The site on this DUF4442 domain-containing protein from Opitutae poses a mixed chemical problem. Arginines, a lysine and a histidine cluster where a helix runs into a strand, near a nonpolar, proline-rich loop. An antibody Fv must accommodate both kinds of surface.

Target: MKATDLALNRALGILDAPAGADHLLEMPFTPLVQNHLGTMHAAAQFALAEAASAECLQRHFGATLGPVFAVMRGVEVGYRRPATGDLLAYGQPDASTLTGLIDTLRHRGRTKAVILIDLKDRTGTLTFHGQFEWFISLAPPTPP

Starting Fv: VH: EVTLKESGPALVKPTQTLTLTCTFSGFPLNKIATGVGWIRQPPGKALEWLANIFYDDKKDYNPSLKNRLTISKDTSKNQVVLTMTNMDPVDTATYYCARDYYGLLDVWGQGTMVTVSS VL: DIQMTQSPSSLSASVGDRVTITCLASEDISFFLAWYQQKPGKAPKLLIYAAGYLYSGVPSRFSGSGSGTDYTLTISSLQPEDFATYYCQQDKTASLTFGGGTKVEIK

A model of the two together, with the target as the first chain:
Amino acid sequence: MKATDLALNRALGILDAPAGADHLLEMPFTPLVQNHLGTMHAAAQFALAEAASAECLQRHFGATLGPVFAVMRGVEVGYRRPATGDLLAYGQPDASTLTGLIDTLRHRGRTKAVILIDLKDRTGTLTFHGQFEWFISLAPPTPP
Amino acid sequence: EVTLKESGPALVKPTQTLTLTCTFSGFPLNKIATGVGWIRQPPGKALEWLANIFYDDKKDYNPSLKNRLTISKDTSKNQVVLTMTNMDPVDTATYYCARDYYGLLDVWGQGTMVTVSS
Amino acid sequence: DIQMTQSPSSLSASVGDRVTITCLASEDISFFLAWYQQKPGKAPKLLIYAAGYLYSGVPSRFSGSGSGTDYTLTISSLQPEDFATYYCQQDKTASLTFGGGTKVEIK
Repeated sequence: MKATDLALNRALGILDAPAGADHLLEMPFTPLVQNHLGTMHAAAQFALAEAASAECLQRHFGATLGPVFAVMRGVEVGYRRPATGDLLAYGQPDASTLTGLIDTLRHRGRTKAVILIDLKDRTGTLTFHGQFEWFISLAPPTPP
Repeated sequence: EVTLKESGPALVKPTQTLTLTCTFSGFPLNKIATGVGWIRQPPGKALEWLANIFYDDKKDYNPSLKNRLTISKDTSKNQVVLTMTNMDPVDTATYYCARDYYGLLDVWGQGTMVTVSS
Repeated sequence: DIQMTQSPSSLSASVGDRVTITCLASEDISFFLAWYQQKPGKAPKLLIYAAGYLYSGVPSRFSGSGSGTDYTLTISSLQPEDFATYYCQQDKTASLTFGGGTKVEIK
């Protein structure tokens, strides 16, 4: 399931990046996502970043892994410059995830994945940085 | 029903090599995320993991013991074998094998007591 | 290796009591934590995996919680058959390690 197919994400206006773009997702700066101060709500920024973390995981590992059970178990986030326009979500797995996830999952059936997300406006200004910790499993441990 | 059973000598002299066999049934050891591990427990003390072997012959050893341990499998006989060299009285323990299923030691054998003494 | 510290080392409680056992890891283990029950003369039995999921056939009075380095096993209403030693175990790394155990005695 694509991140943009989820009802919450559609309601917030989260979009796929254009073909060939370096970022994963984007959020237009609409009145819905703005706070009273005319900047993007912290919660809207978080929602964009969370969606992008799932998209990043799918893009890097989805074809190799096939169907998995994935649960977000932890986050560390920081808000940087104010968000005063459209936001673009950039993402990548951390080094240990990039090199170790498939092998660990194939032997132990369960692994942690850490996805790093930056949100930037169209001028390149960083508004948000987050680390998203996912617990991933091939199947429940109990046989039928 | 998944079962595992340990077999080997009950008494070993110091410096000898211990060989333990785990015979299992009810699951194949050729499926992803499936393995067999060995764990020991000295009398009245905590559990200590020794080694795992997985479906693709990947092996992991307790780093403090790795120079003394060898694990292997014979899937045609449904057996996993642990060899531990240079036995010492401090190695006296109950030795268990257990299925390592999706990273979990979910089914254990009954254990076999190994005493190391002169 | 990741060191696992359990507390208390032993406790006495009455049938019906709420019992809490703690497990502290020397570094973040990210929910890769299992709990085992061991009765005298028997092999350990898996109770809880991934910090909080009940293994098949385990009574619902057992629950697990925690995150990071701090994890807890709770028995909501202690039963006579719960007299045993309980062990935590991390499986974040390939080098599996167990806690020192907590002996639960019925008053």

All structures and effects here come from computing and comparing complexes, not from measurement. Binder residues are marked HC (heavy chain) or LC (light chain); unmarked residues are the target's. Numbering is sequential along each chain.

Problem: What follows from HC Y102Q + LC F31N + LC Y49I, which replace aromatics in CDR-H3, CDR-L1 and the framework?

Solution: Predicted binding is essentially unchanged, and the start is kept. Neither it nor the mutant can be placed reliably on the target, leaving no contacts to compare.

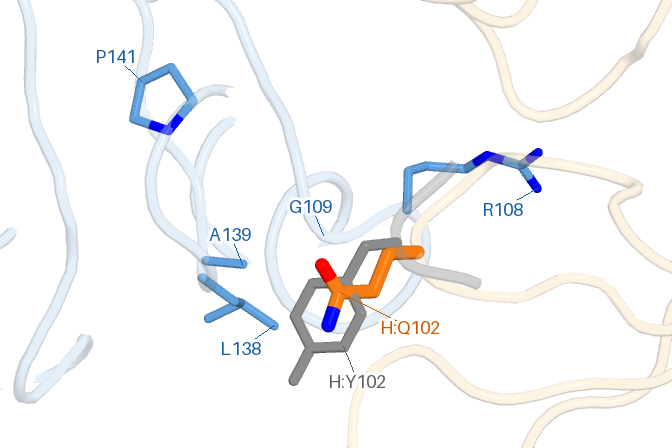
HC Y102Q, with the old side chain gray, the new one orange, and target residues including Arg108, Leu138 and Pro141 blue. Each close-up shows one of several predicted models, with close polar atoms joined by dashes; the text goes by what most predictions agree on, which may be fewer bonds.

Problem: How does LC K92F, in CDR-L3, fare?

Solution: The modelled interface improves, making this the best design so far. A definite pose emerges, with LC Phe92 against Lys112. The substitution probably removes repulsion between lysines while offering a nonpolar surface to the hydrocarbon stem of Lys112.

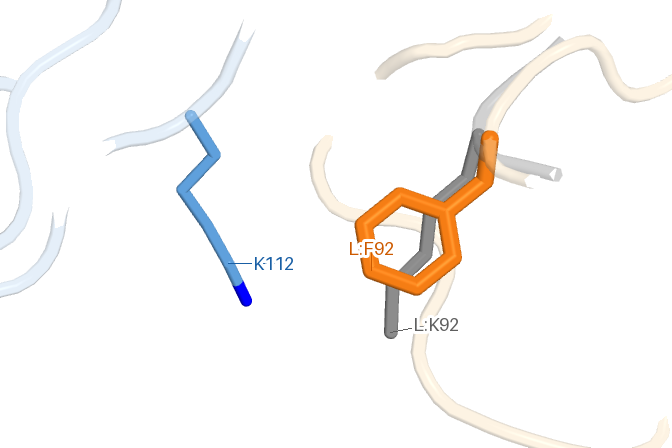
LC K92F with Lys112.

Problem: What does adding HC F54Y + LC F92Y + LC T93S do?

Solution: The set is predicted to be neutral and is not kept. Either ring at HC 54, in CDR-H2, rests on His107, and either residue at LC 93 only grazes Arg108. LC Tyr92 keeps the Lys112 packing and adds a hydrogen bond to it, without net benefit to the mutant.

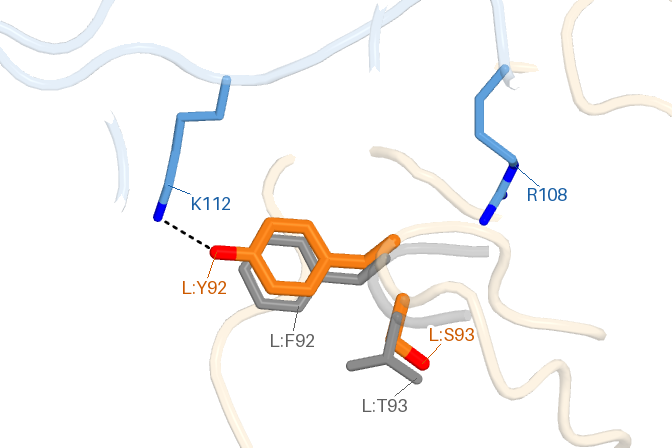
LC F92Y + LC T93S with Arg108 and Lys112.

Problem: What is the effect of HC Y55N + LC F32L?

Solution: A large predicted loss follows, and the pose becomes uncertain. In the best design so far, HC Tyr55 merely brushes Arg106 and His107, whereas LC Phe32 lies against Arg110, Thr111 and Phe135. Losing that second ring, whose flat face suits arginine and aromatic neighbours, is the likelier cause, though neither substitution is tested alone.

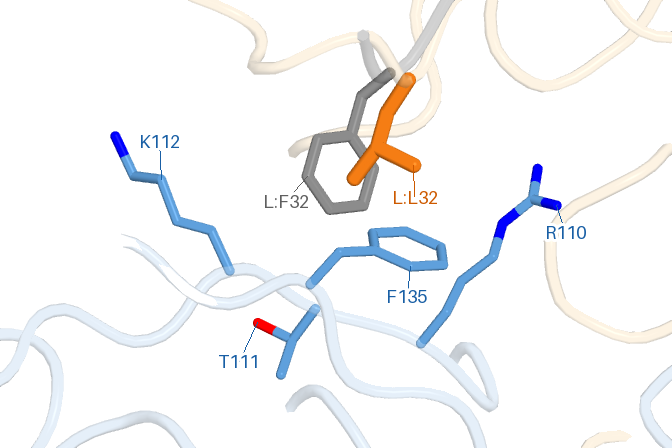
LC F32L with Arg110, Thr111, Lys112 and Phe135.

Problem: HC D56N + HC D60A + LC D91E replaces three aspartates. What happens?

Solution: Predicted binding is greatly reduced, with no dependable placement. Beforehand, HC Asp56 hydrogen-bonds to His107, LC Asp91 forms a salt bridge with Arg110, and HC Asp60 has no lasting contact. Removing negative charge or lengthening a paired acid could each hurt at this basic site.

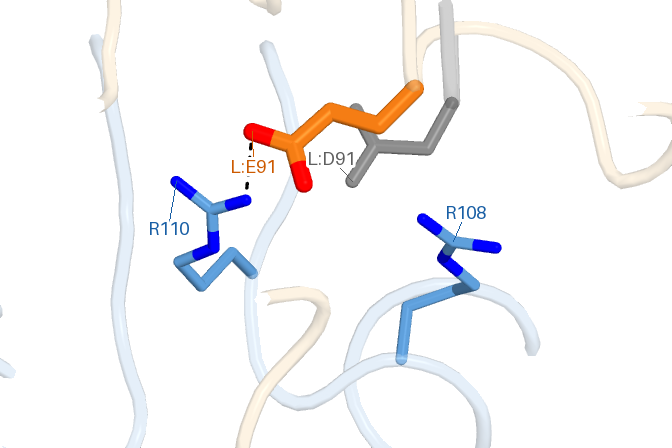
LC D91E with Arg108 and Arg110.

Problem: How does the design respond to HC F54L + HC Y55W in CDR-H2?

Solution: The pair is predicted to be strongly deleterious, leaving no clear pose. Leucine removes the ring resting on His107, while tryptophan adds bulk beside Arg106 and His107. Either could spoil the fit against the helix.

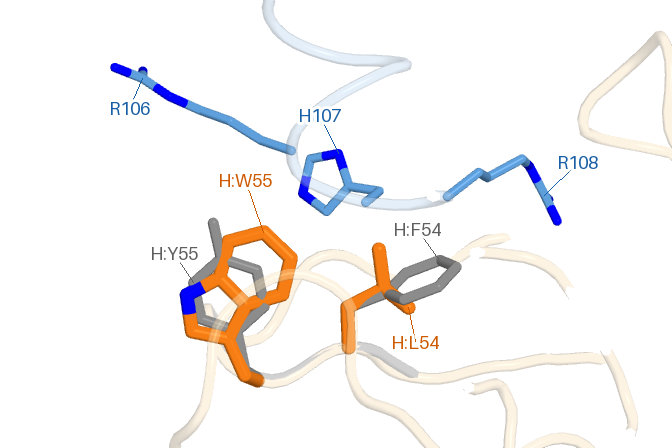
HC F54L + HC Y55W overlaid on the earlier pose, with Arg106, His107 and Arg108.

Problem: What comes of HC F54Y + LC F31G + LC Y53T?

Solution: Predicted binding is greatly improved, and all three carry forward. HC Tyr54 reaches Arg108 as well as His107. The LC substitutions give up contact with Arg73, while HC Tyr101 and HC Tyr102 gain packing against Pro140. Since HC F54Y also appears in an earlier neutral mutant, trimming the LC rings may be what lets CDR-H3 settle, but the contributions cannot be separated.

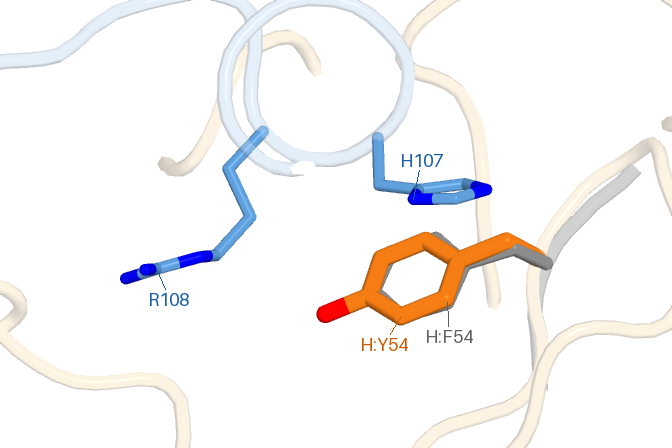
HC F54Y with His107 and Arg108.

Problem: On this background, what does HC I32W + HC D56N do?

Solution: The modelled interface deteriorates sharply, and no reliable pose remains. HC Ile32, in CDR-H1, fits against Arg106 and Leu138, where tryptophan may be too large. HC D56N neutralizes a partner of His107 and again accompanies a large loss, which is suggestive but not proof.

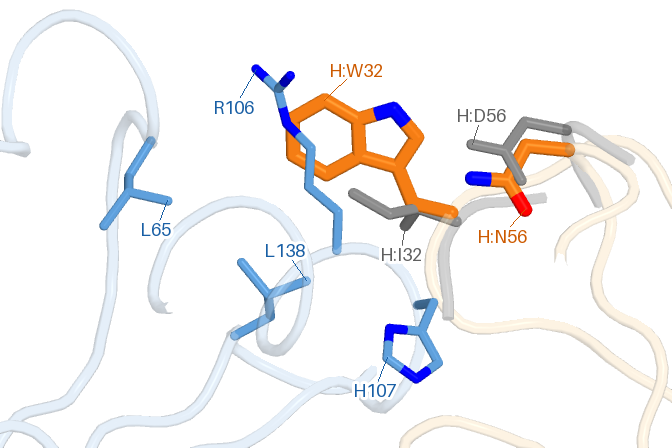
HC I32W + HC D56N with Leu65, Arg106, His107 and Leu138.

Problem: How does HC G103Y + LC S30K + LC F92N compare?

Solution: It is predicted to be very harmful, and its placement is unresolved. HC Gly103 makes a backbone-to-backbone hydrogen bond with Arg108, a close approach that tyrosine could obstruct. At Lys112, LC S30K replaces a hydrogen-bond partner with a like charge, and LC F92N removes nonpolar packing. Any of these might contribute.

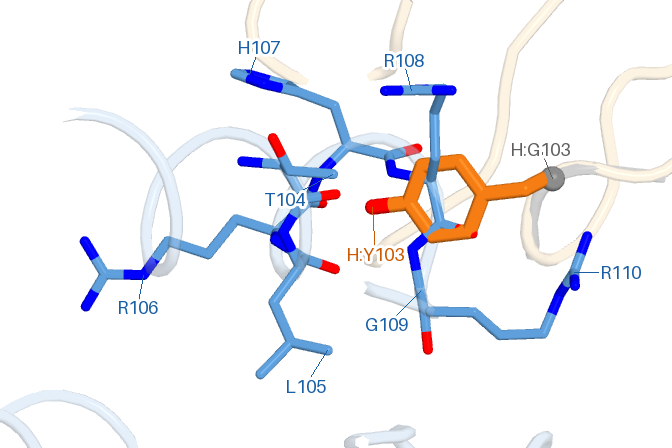
HC G103Y overlaid on the earlier pose, with Thr104 through Arg110.

Problem: What about HC I32F + HC G103A?

Solution: The predicted loss is large, with no convincing pose. Phenylalanine may crowd Arg106 and Leu138, or even alanine's methyl may disturb the backbone bond to Arg108. Both readings fit the earlier enlargements at these positions.

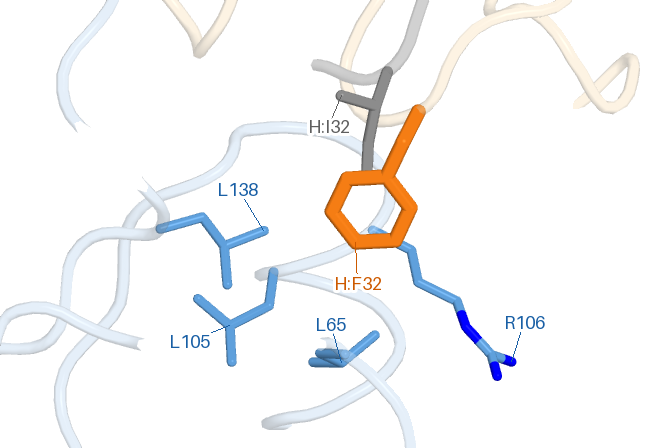
HC I32F with Leu65, Leu105, Arg106 and Leu138.

Problem: What results from LC G52D + LC T53Y + LC D91E?

Solution: Predicted binding is reduced. LC Glu91 preserves the Arg110 salt bridge and a backbone hydrogen bond with Arg108, and neither CDR-L2 position engages the target steadily before or after. Elsewhere, HC Tyr55, HC Tyr101 and HC Tyr102 lose packing with His107, Pro140 and Pro141 respectively, although contacts form at Gly109 and Lys112. The longer acid might shift the whole Fv, but its effect is not isolated.

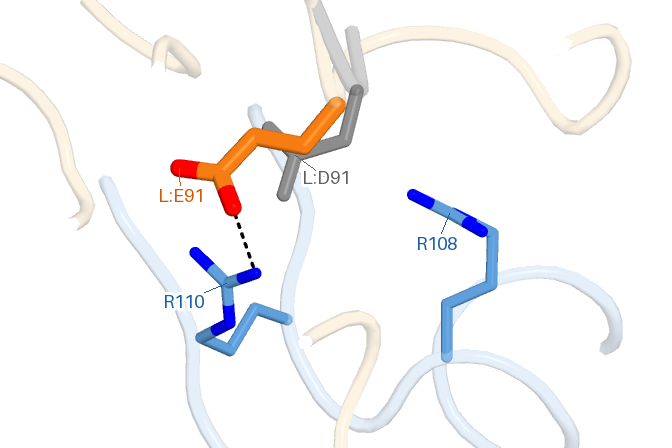
LC D91E beside Arg108 and Arg110.

Problem: What does LC F92R do alone?

Solution: It is predicted to be deleterious. Arginine still lies against Lys112 but brings a positive charge close to it. A new salt bridge from LC Asp28 to Lys112 apparently fails to compensate, and HC Tyr101 leaves Pro140. As with the starting lysine, repulsion is a plausible explanation.

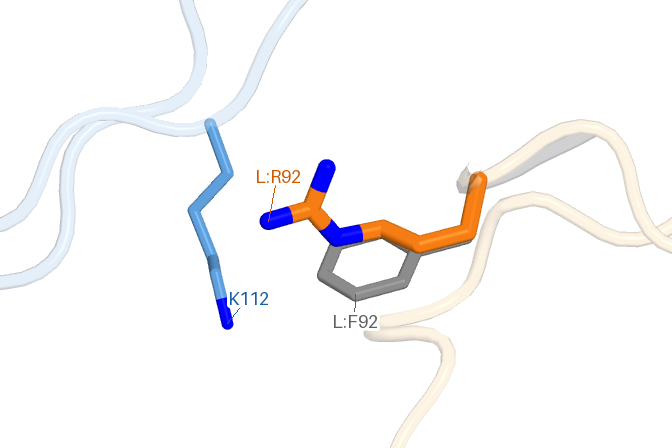
LC F92R with Lys112.

Problem: How does HC I32E + LC G31Y + LC G52F fare?

Solution: The modelled interface deteriorates. HC Glu32 forms a salt bridge with Arg106 and still touches Leu138, LC Tyr31 restores packing against Arg73, and LC Phe52 finds no steady partner. However, both CDR-H3 tyrosines lose Pro140. This mirrors the mutant containing LC F31G, suggesting that a ring at LC 31 engages Arg73 at the expense of the proline-rich loop.

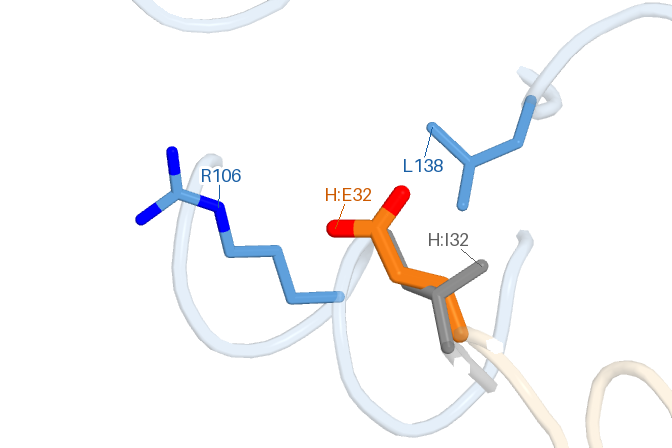
HC I32E with Arg106 and Leu138.

Problem: What is the effect of HC D100M + LC F92L?

Solution: There is a predicted gain, and both are kept. LC Leu92 retains the Lys112 packing and adds a backbone hydrogen bond with Arg108, so a ring seems unnecessary here. HC 100, in CDR-H3, has no persistent target contact as either residue, so contacts cannot explain any share it has.

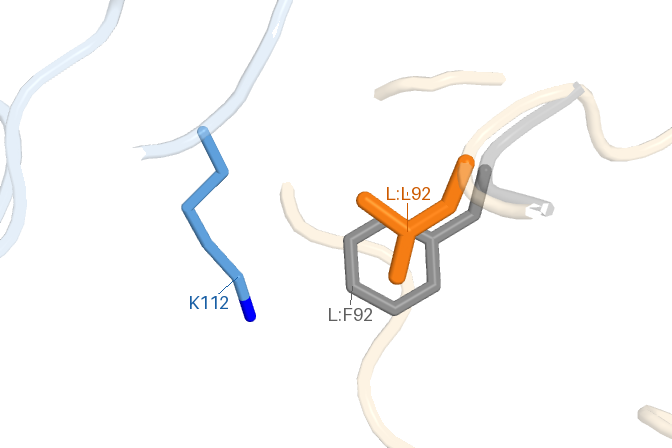
LC F92L with Lys112.

This last mutant is the best overall, with a confidently modelled interface and predicted binding greatly improved over the start. It carries HC F54Y + HC D100M + LC F31G + LC Y53T + LC K92L.

Final Fv: VH: EVTLKESGPALVKPTQTLTLTCTFSGFPLNKIATGVGWIRQPPGKALEWLANIYYDDKKDYNPSLKNRLTISKDTSKNQVVLTMTNMDPVDTATYYCARMYYGLLDVWGQGTMVTVSS VL: DIQMTQSPSSLSASVGDRVTITCLASEDISGFLAWYQQKPGKAPKLLIYAAGTLYSGVPSRFSGSGSGTDYTLTISSLQPEDFATYYCQQDLTASLTFGGGTKVEIK

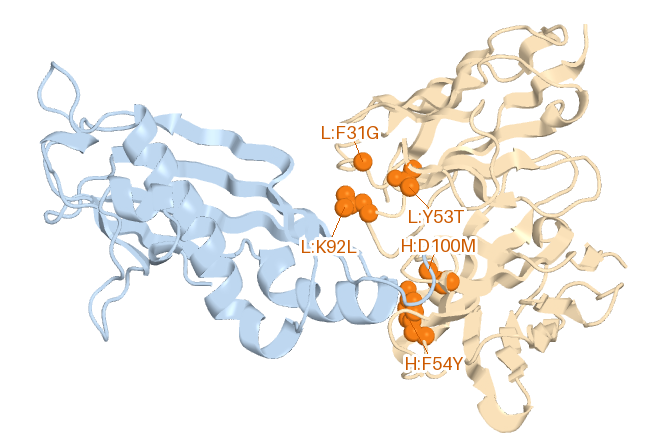
The final complex, target pale blue and binder pale orange, with side chains that differ from the start as orange spheres.

Against the target's helix, the predictions favor a compact hydrophobic residue at HC 32, aromatics at HC 54 and HC 55 with aspartate at HC 56 around His107, and glycine at HC 103 for close approach to Arg108. Along the strands, they favor LC Phe32 and LC Asp91 at Arg110, and LC Ser30 with an uncharged, hydrophobic LC 92 at Lys112. The proline-rich loop is met by HC Tyr101 and HC Tyr102, with HC Leu104, LC Tyr49 and LC Tyr55 covering Pro144.

The clearest thing to avoid is positive charge at LC 92, the only position varied alone. More tentatively, the predictions disfavor extra bulk at HC 32 and HC 103, a longer acid at LC 91, and rings at LC 31 and LC 53, where small side chains accompany better packing against Pro140.